Biochemist: This site on RNA polymerase factor sigma-70 from Actinomycetes is mostly hydrophobic strands, with a few polar side chains among them and a glycine-rich loop alongside. How does a nanobody cover the greasy surface while satisfying the polar groups?

The target is: MPIQGGGLRAALASVNRQPAVAFYLWRKPEGAYLPLTIDVLRVKGGAITEIVTFHDDQFPRLGLPERLPADGTE

The starting nanobody is: QVQLQESGGGLVQPGGSLRLSCIASGRTSGISMMGWFRQVPGKERTFVSGIKFIGDETYYVNSVKGRFTISRDRAKNTVYLQMNSLKPEDTAVYYCAAILLLSTDFYWGQGTQVTVSS

Modelled complex:
Amino acid sequence: MPIQGGGLRAALASVNRQPAVAFYLWRKPEGAYLPLTIDVLRVKGGAITEIVTFHDDQFPRLGLPERLPADGTE
Amino acid sequence: QVQLQESGGGLVQPGGSLRLSCIASGRTSGISMMGWFRQVPGKERTFVSGIKFIGDETYYVNSVKGRFTISRDRAKNTVYLQMNSLKPEDTAVYYCAAILLLSTDFYWGQGTQVTVSS
Repeated sequence: MPIQGGGLRAALASVNRQPAVAFYLWRKPEGAYLPLTIDVLRVKGGAITEIVTFHDDQFPRLGLPERLPADGTE
Repeated sequence: QVQLQESGGGLVQPGGSLRLSCIASGRTSGISMMGWFRQVPGKERTFVSGIKFIGDETYYVNSVKGRFTISRDRAKNTVYLQMNSLKPEDTAVYYCAAILLLSTDFYWGQGTQVTVSS
């Protein structure tokens, strides 16, 4: 079984109908995964033609959660 | 598939420096980020620092900011972690990791031991 990244969580997402990968970093004082960065990919003809990176403060404008809970707290 | 090989760990006194290297091989064209994690026995592996392959933006946990510097050599598919002002609490096995575009899975190296002790 592959070991998942400790303290860094990657999640697949969609931004303006484009595929994206969002990264969240564990913040011990907050007890939550907080936004780090997100890559939004432009795909044309089956190929990636552009990657646009957004910063942690832009997650709300992109419709993304501003925090994720600790692992196993569903 | 991506294979990662770390090097550069060792024993150093507090205040000392080490430089870790991680060479990526295999299908490396899809890597979106590489970085370093560390693990103390009995605890989970935790993120230390990362570098995005698009734009070379870097990220650090607060405990290492100002002391550690991540960089890469684009021609060699190699990522470095320069560790300065080392403290005993930095003692751990350091693992290189790679994240591919549109994937949540991490690829891992075998780890390299860093020990900071007087």

Structural biologist: All structures and outcomes here are computed, so each verdict reflects a predicted interface score and no assay. Numbering runs sequentially along each chain, without an antibody scheme. Initially, the binder's framework holds the target loop around G6, its CDR3 covers hydrophobic strand residues, and its K52 in CDR2 forms a salt bridge with target D39.

Biochemist: What does the first step, Y59T/T104A, do?

Structural biologist: It is predicted to be harmless, but brings no gain and is not kept. In CDR2, threonine 59 retains the tyrosine's contact with target L36 but loses its packing and hydrogen bond with T37. In CDR3, alanine 104 touches only L12 of the target's A10, A11 and L12. The pose also shifts, trading contacts elsewhere.

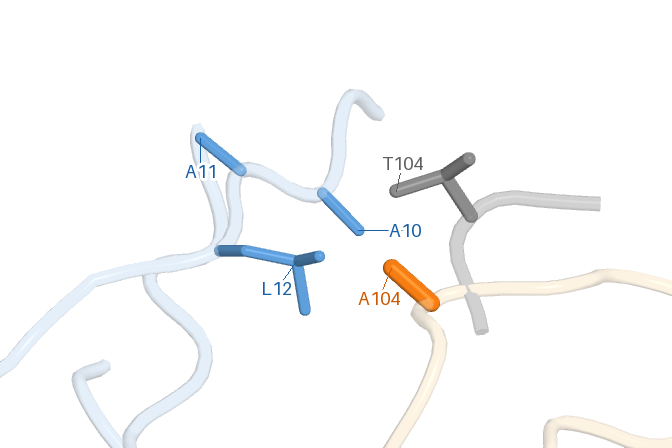
T104A beside target A10, A11 and L12, with the old side chain gray, the new one orange and target residues blue. The close-ups each come from a single predicted structure, whose polar contacts are dashed; the text counts only contacts that most of the models share.

Biochemist: And Y59T/L102M?

Structural biologist: That scores below the starting design. Binder L102 in CDR3 lies against target P19, V21 and L41, but the variant cannot be placed reliably, so its contacts are unknown. Leucine may fit that patch better, though neither substitution is isolated.

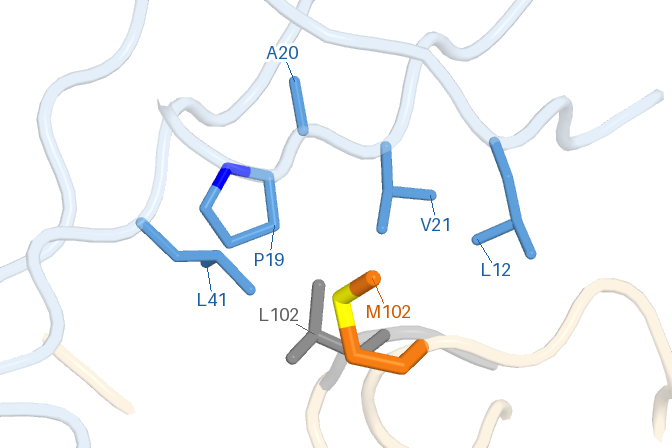
L102M near target P19, V21 and L41.

Biochemist: What about I54M/Y59R, both in CDR2?

Structural biologist: Predicted affinity falls. The original isoleucine touches target I51, and the tyrosine meets L36 and T37. No dependable pose emerges to show what their more flexible replacements do.

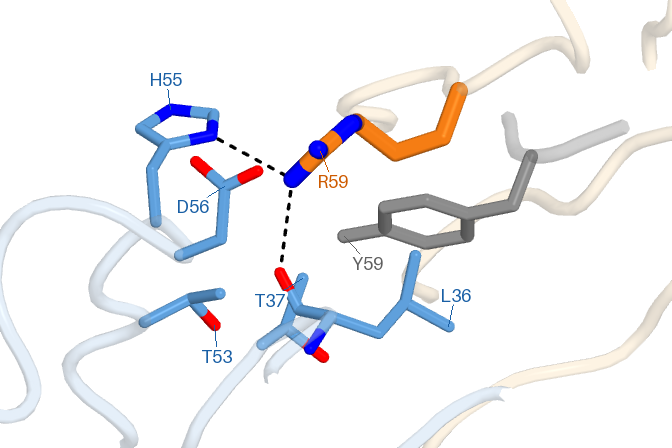
Y59R near target L36, T37 and H55.

Biochemist: How does Y59V/I99F fare?

Structural biologist: It is inferior by the score, and its placement is uncertain. Valine cannot supply the tyrosine's hydrogen bond to target T37, and phenylalanine may crowd target F23, where I99 of CDR3 normally rests.

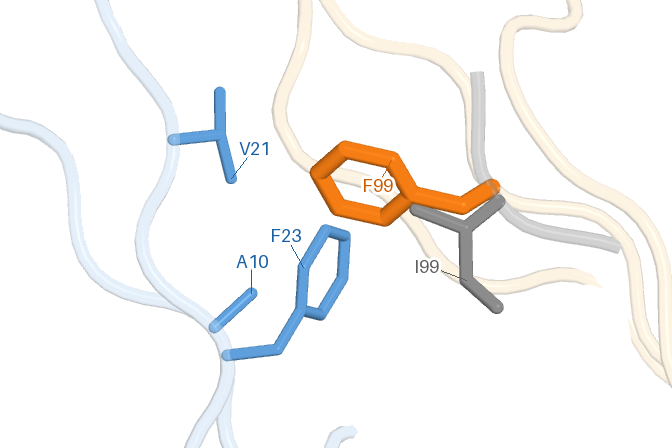
I99F near target A10, V21 and F23.

Biochemist: And K52S/L102I?

Structural biologist: The pair is predicted to be harmful. Serine lacks the lysine's charge and reach toward target D39 and T37, while isoleucine moves the branch point beside target V21 and L41. Without a trustworthy pose, either could be responsible.

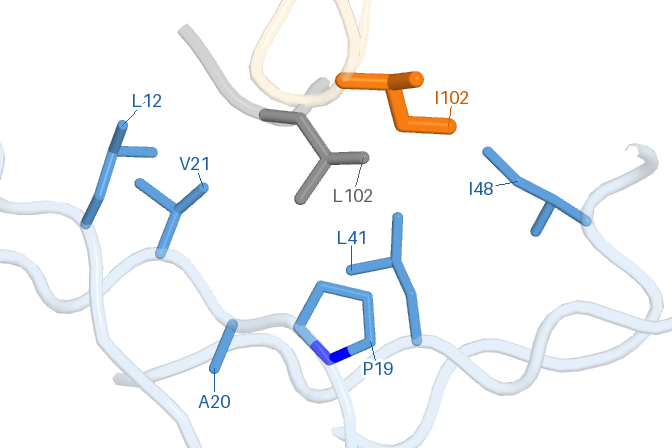
L102I, laid onto the earlier design's pose, near target P19, V21 and L41.

Biochemist: What happens with L101M/T104A in CDR3?

Structural biologist: Predicted affinity rises, and this becomes the running best. Leucine 101 touches only target I51, whereas methionine spans L41, I48 and I51, plausibly because its unbranched chain reaches farther. Alanine 104 keeps target A10 and L12. Binder S32 in CDR1 also gains contact with target F23 and a hydrogen bond to D39.

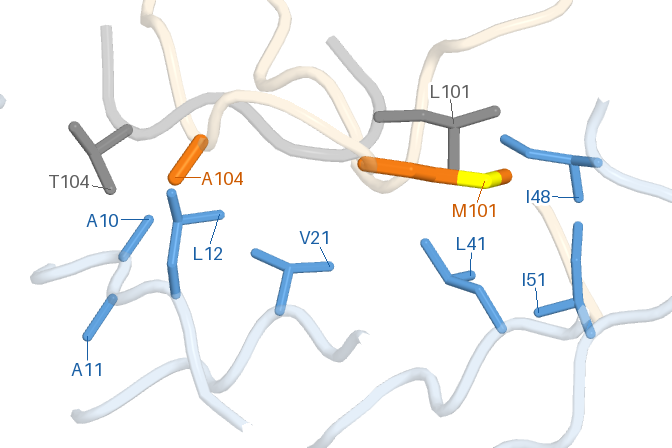
L101M/T104A with target A10, L12, L41, I48 and I51.

Biochemist: From there, M101V/S103A?

Structural biologist: It comes out far behind in the prediction, with no settled pose. Valine is probably too short to cover methionine's patch on target L41, I48 and I51. Binder S103 only grazes target L12, though its replacement could matter too.

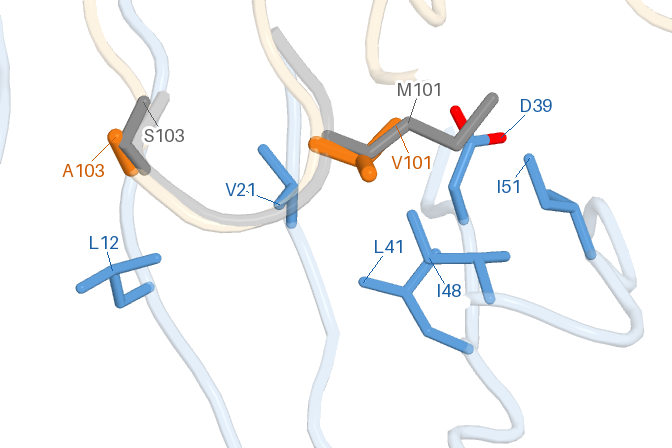
M101V/S103A with target L12, L41, I48 and I51.

Biochemist: What does A104I/F106S do?

Structural biologist: It scores far below the running best. Binder A104 sits against target A10 and L12, and F106, also in CDR3, against L8 and A10. The new arrangement is unclear, but crowding at one position and lost aromatic surface at the other are both plausible.

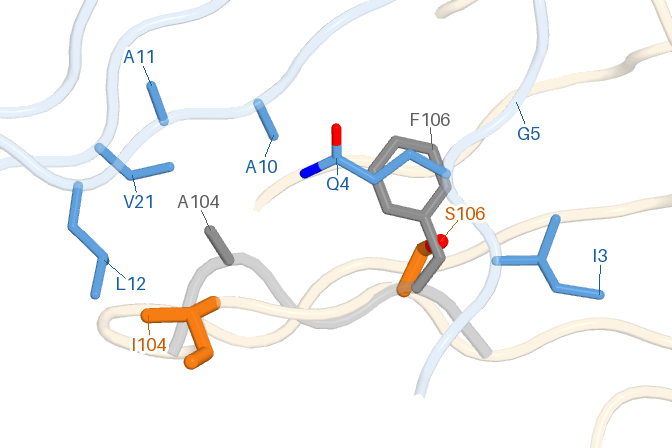
A104I/F106S, laid onto the earlier design's pose, near target Q4, G5, A10 and L12.

Biochemist: And S32R/A104L?

Structural biologist: Predicted affinity falls sharply. Two small residues become bulky, one facing target F23 and D39, the other A10 and L12. Arginine could in principle pair with D39, but no convincing complex forms in the model, perhaps for lack of room.

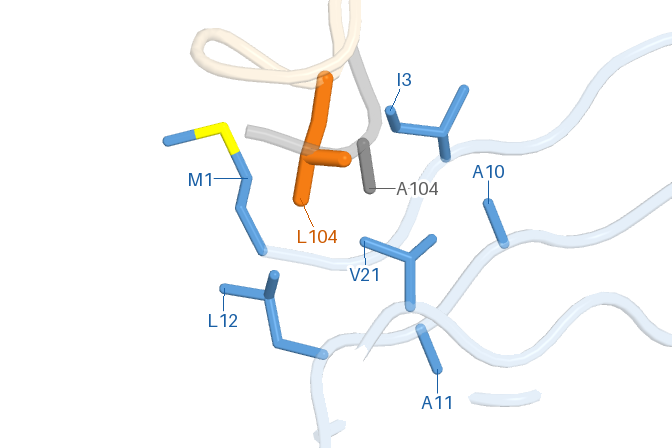
A104L near target A10, A11 and L12.

Biochemist: How about Y59M/M101V?

Structural biologist: It is far inferior by the score. It removes both the ring against target L36 and T37 and the long chain across L41, I48 and I51, leaving the pose undetermined. A second large loss involving valine 101 casts suspicion on it, without isolating it.

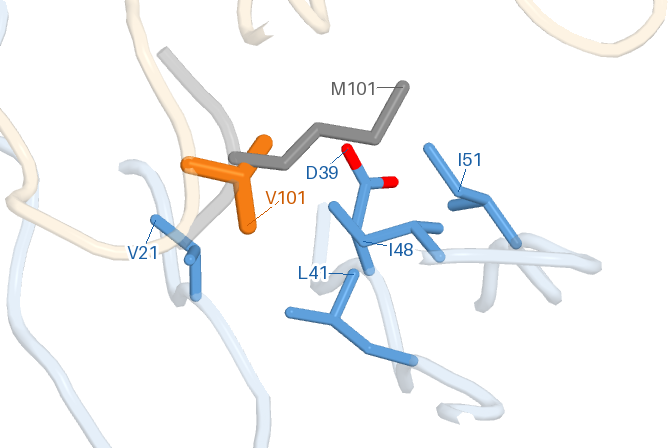
M101V near target L41, I48 and I51.

Biochemist: What of S32K/K52L?

Structural biologist: That step is predicted to be very harmful. Leucine can make neither lysine 52's salt bridge to target D39 nor its hydrogen bond to T37. A lysine replacing serine 32 beside D39 apparently does not compensate, though there is no reliable pose to inspect.

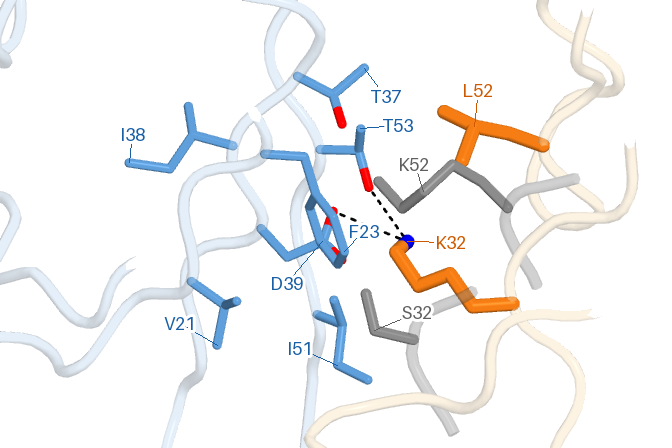
S32K/K52L with target F23, T37 and D39.

Biochemist: And I54K/Y59T?

Structural biologist: It comes out ahead in the prediction, and both substitutions carry forward. Lysine 54 preserves the isoleucine's contact with target I51 and adds a hydrogen bond to that residue's backbone, a role suited to a hydrocarbon stem with a polar tip. Threonine 59 touches target L25 and L36 instead of L36 and T37. Either change may contribute.

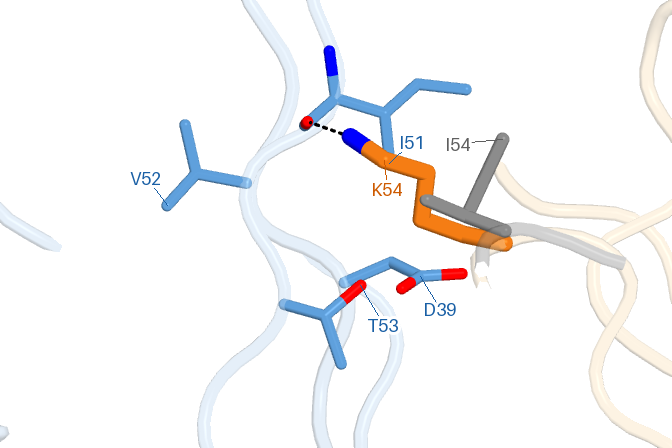
I54K near target I51, V52 and T53.

Biochemist: What does S32R/K54Q give?

Structural biologist: A large fall in predicted affinity. Arginine may again be too big for serine's place by target F23 and D39, and the shorter, neutral glutamine may miss the backbone of target I51. The modelled complex is too uncertain to decide.

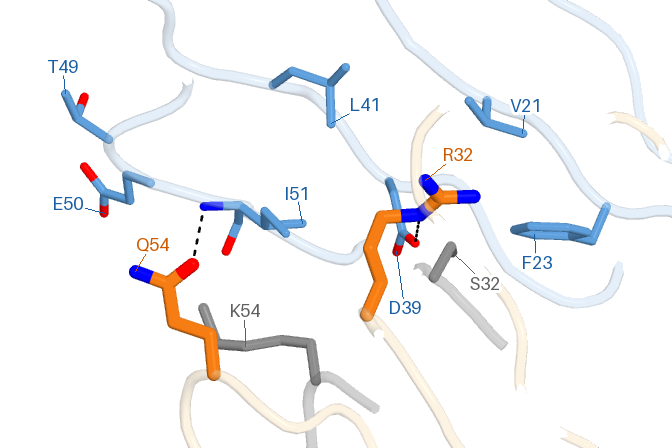
S32R/K54Q with target F23, D39 and I51.

Biochemist: And S32D/S103K?

Structural biologist: It scores far below the running best. Aspartate 32 leaves target F23 and D39 for I48, possibly repelled by D39's like charge. Lysine 103 finds no lasting partner, where serine brushes target L12. The pose shifts, and binder R45 loses its backbone hydrogen bond to target G6.

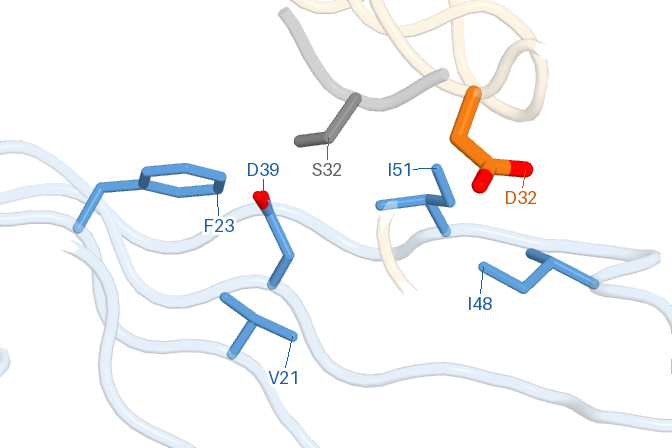
S32D near target F23, D39 and I48.

Biochemist: How does S32A/S103T do?

Structural biologist: It is superior by the score and becomes the running best. Alanine 32 stays against target F23 while giving up the hydrogen bond to D39, which suggests that bond is dispensable. Threonine 103, like serine, only skims target L12. These contacts do not explain the gain.

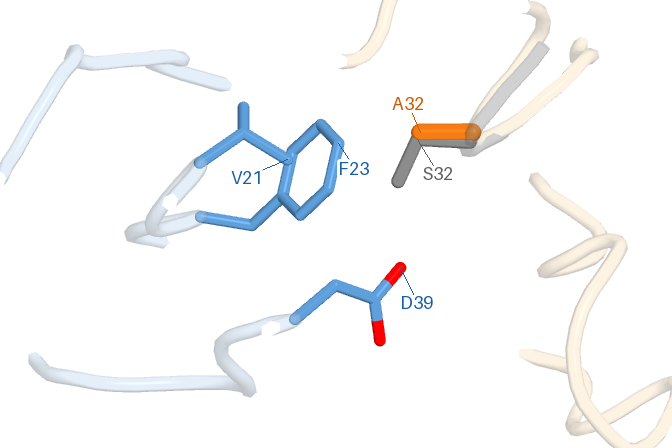
S32A near target V21, F23 and D39.

Biochemist: And T59Y/M101I?

Structural biologist: It comes out far behind in the prediction. Tyrosine 59 trades target L25 for T37, and isoleucine 101 keeps target L41 and I51 but loses I48. That loss fits the idea that position 101 needs reach, although the tyrosine may share the blame.

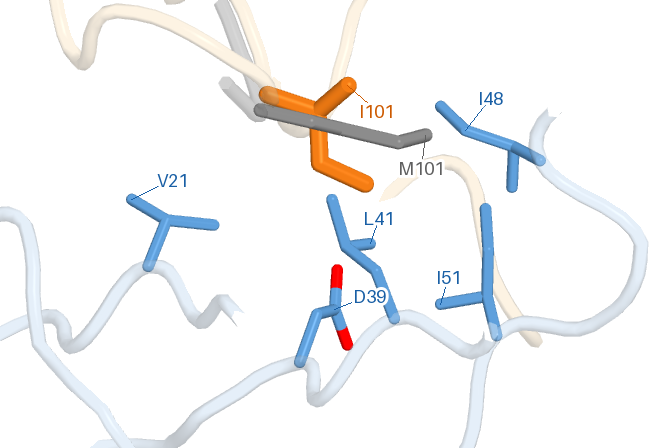
M101I near target L41, I48 and I51.

Biochemist: Which design is best overall?

Structural biologist: The one carrying S32A/I54K/Y59T/L101M/S103T/T104A. It scores far above the start, with a confidently predicted interface.

Its sequence is: QVQLQESGGGLVQPGGSLRLSCIASGRTSGIAMMGWFRQVPGKERTFVSGIKFKGDETTYVNSVKGRFTISRDRAKNTVYLQMNSLKPEDTAVYYCAAILMLTADFYWGQGTQVTVSS

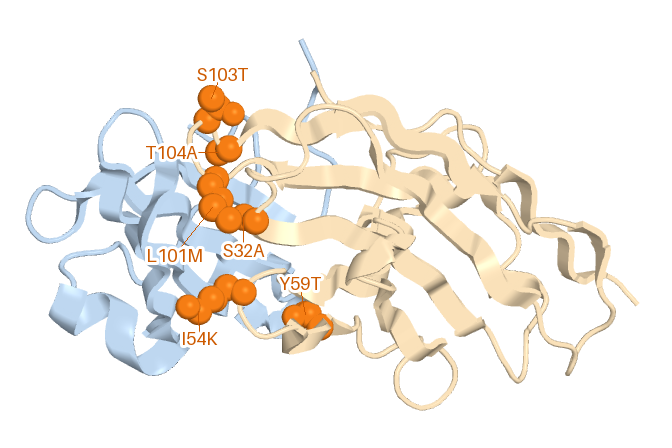
The final complex, with the target pale blue, the binder pale orange and side chains that differ from the start as orange spheres.

Biochemist: So what does this target want from a binder?

Structural biologist: The predictions favor closely fitted hydrophobic cover with a few polar anchors. Binder M101 reaches across target L41, I48 and I51 with L102 beside it, while binder A32, M33 and I99 gather around target F23. Binder A104 and F106 cover the region of target A10. In CDR2, K52 pairs with target D39, K54 bonds to the backbone of target I51, E57 bonds to target H55, and the compact T59 meets target L25 and L36. Framework residues F37, R45, F47 and W108, never varied here, hold the target's glycine-rich loop, partly through its backbone.

The favored designs keep small side chains at binder positions 32 and 104, a long unbranched hydrophobe at 101 and lysine at 52. They avoid bulk or charge at 32, large hydrophobes at 104, valine or isoleucine at 101, and replacement of L102 or F106. Because every step changes two residues, each of these single-position preferences remains an inference.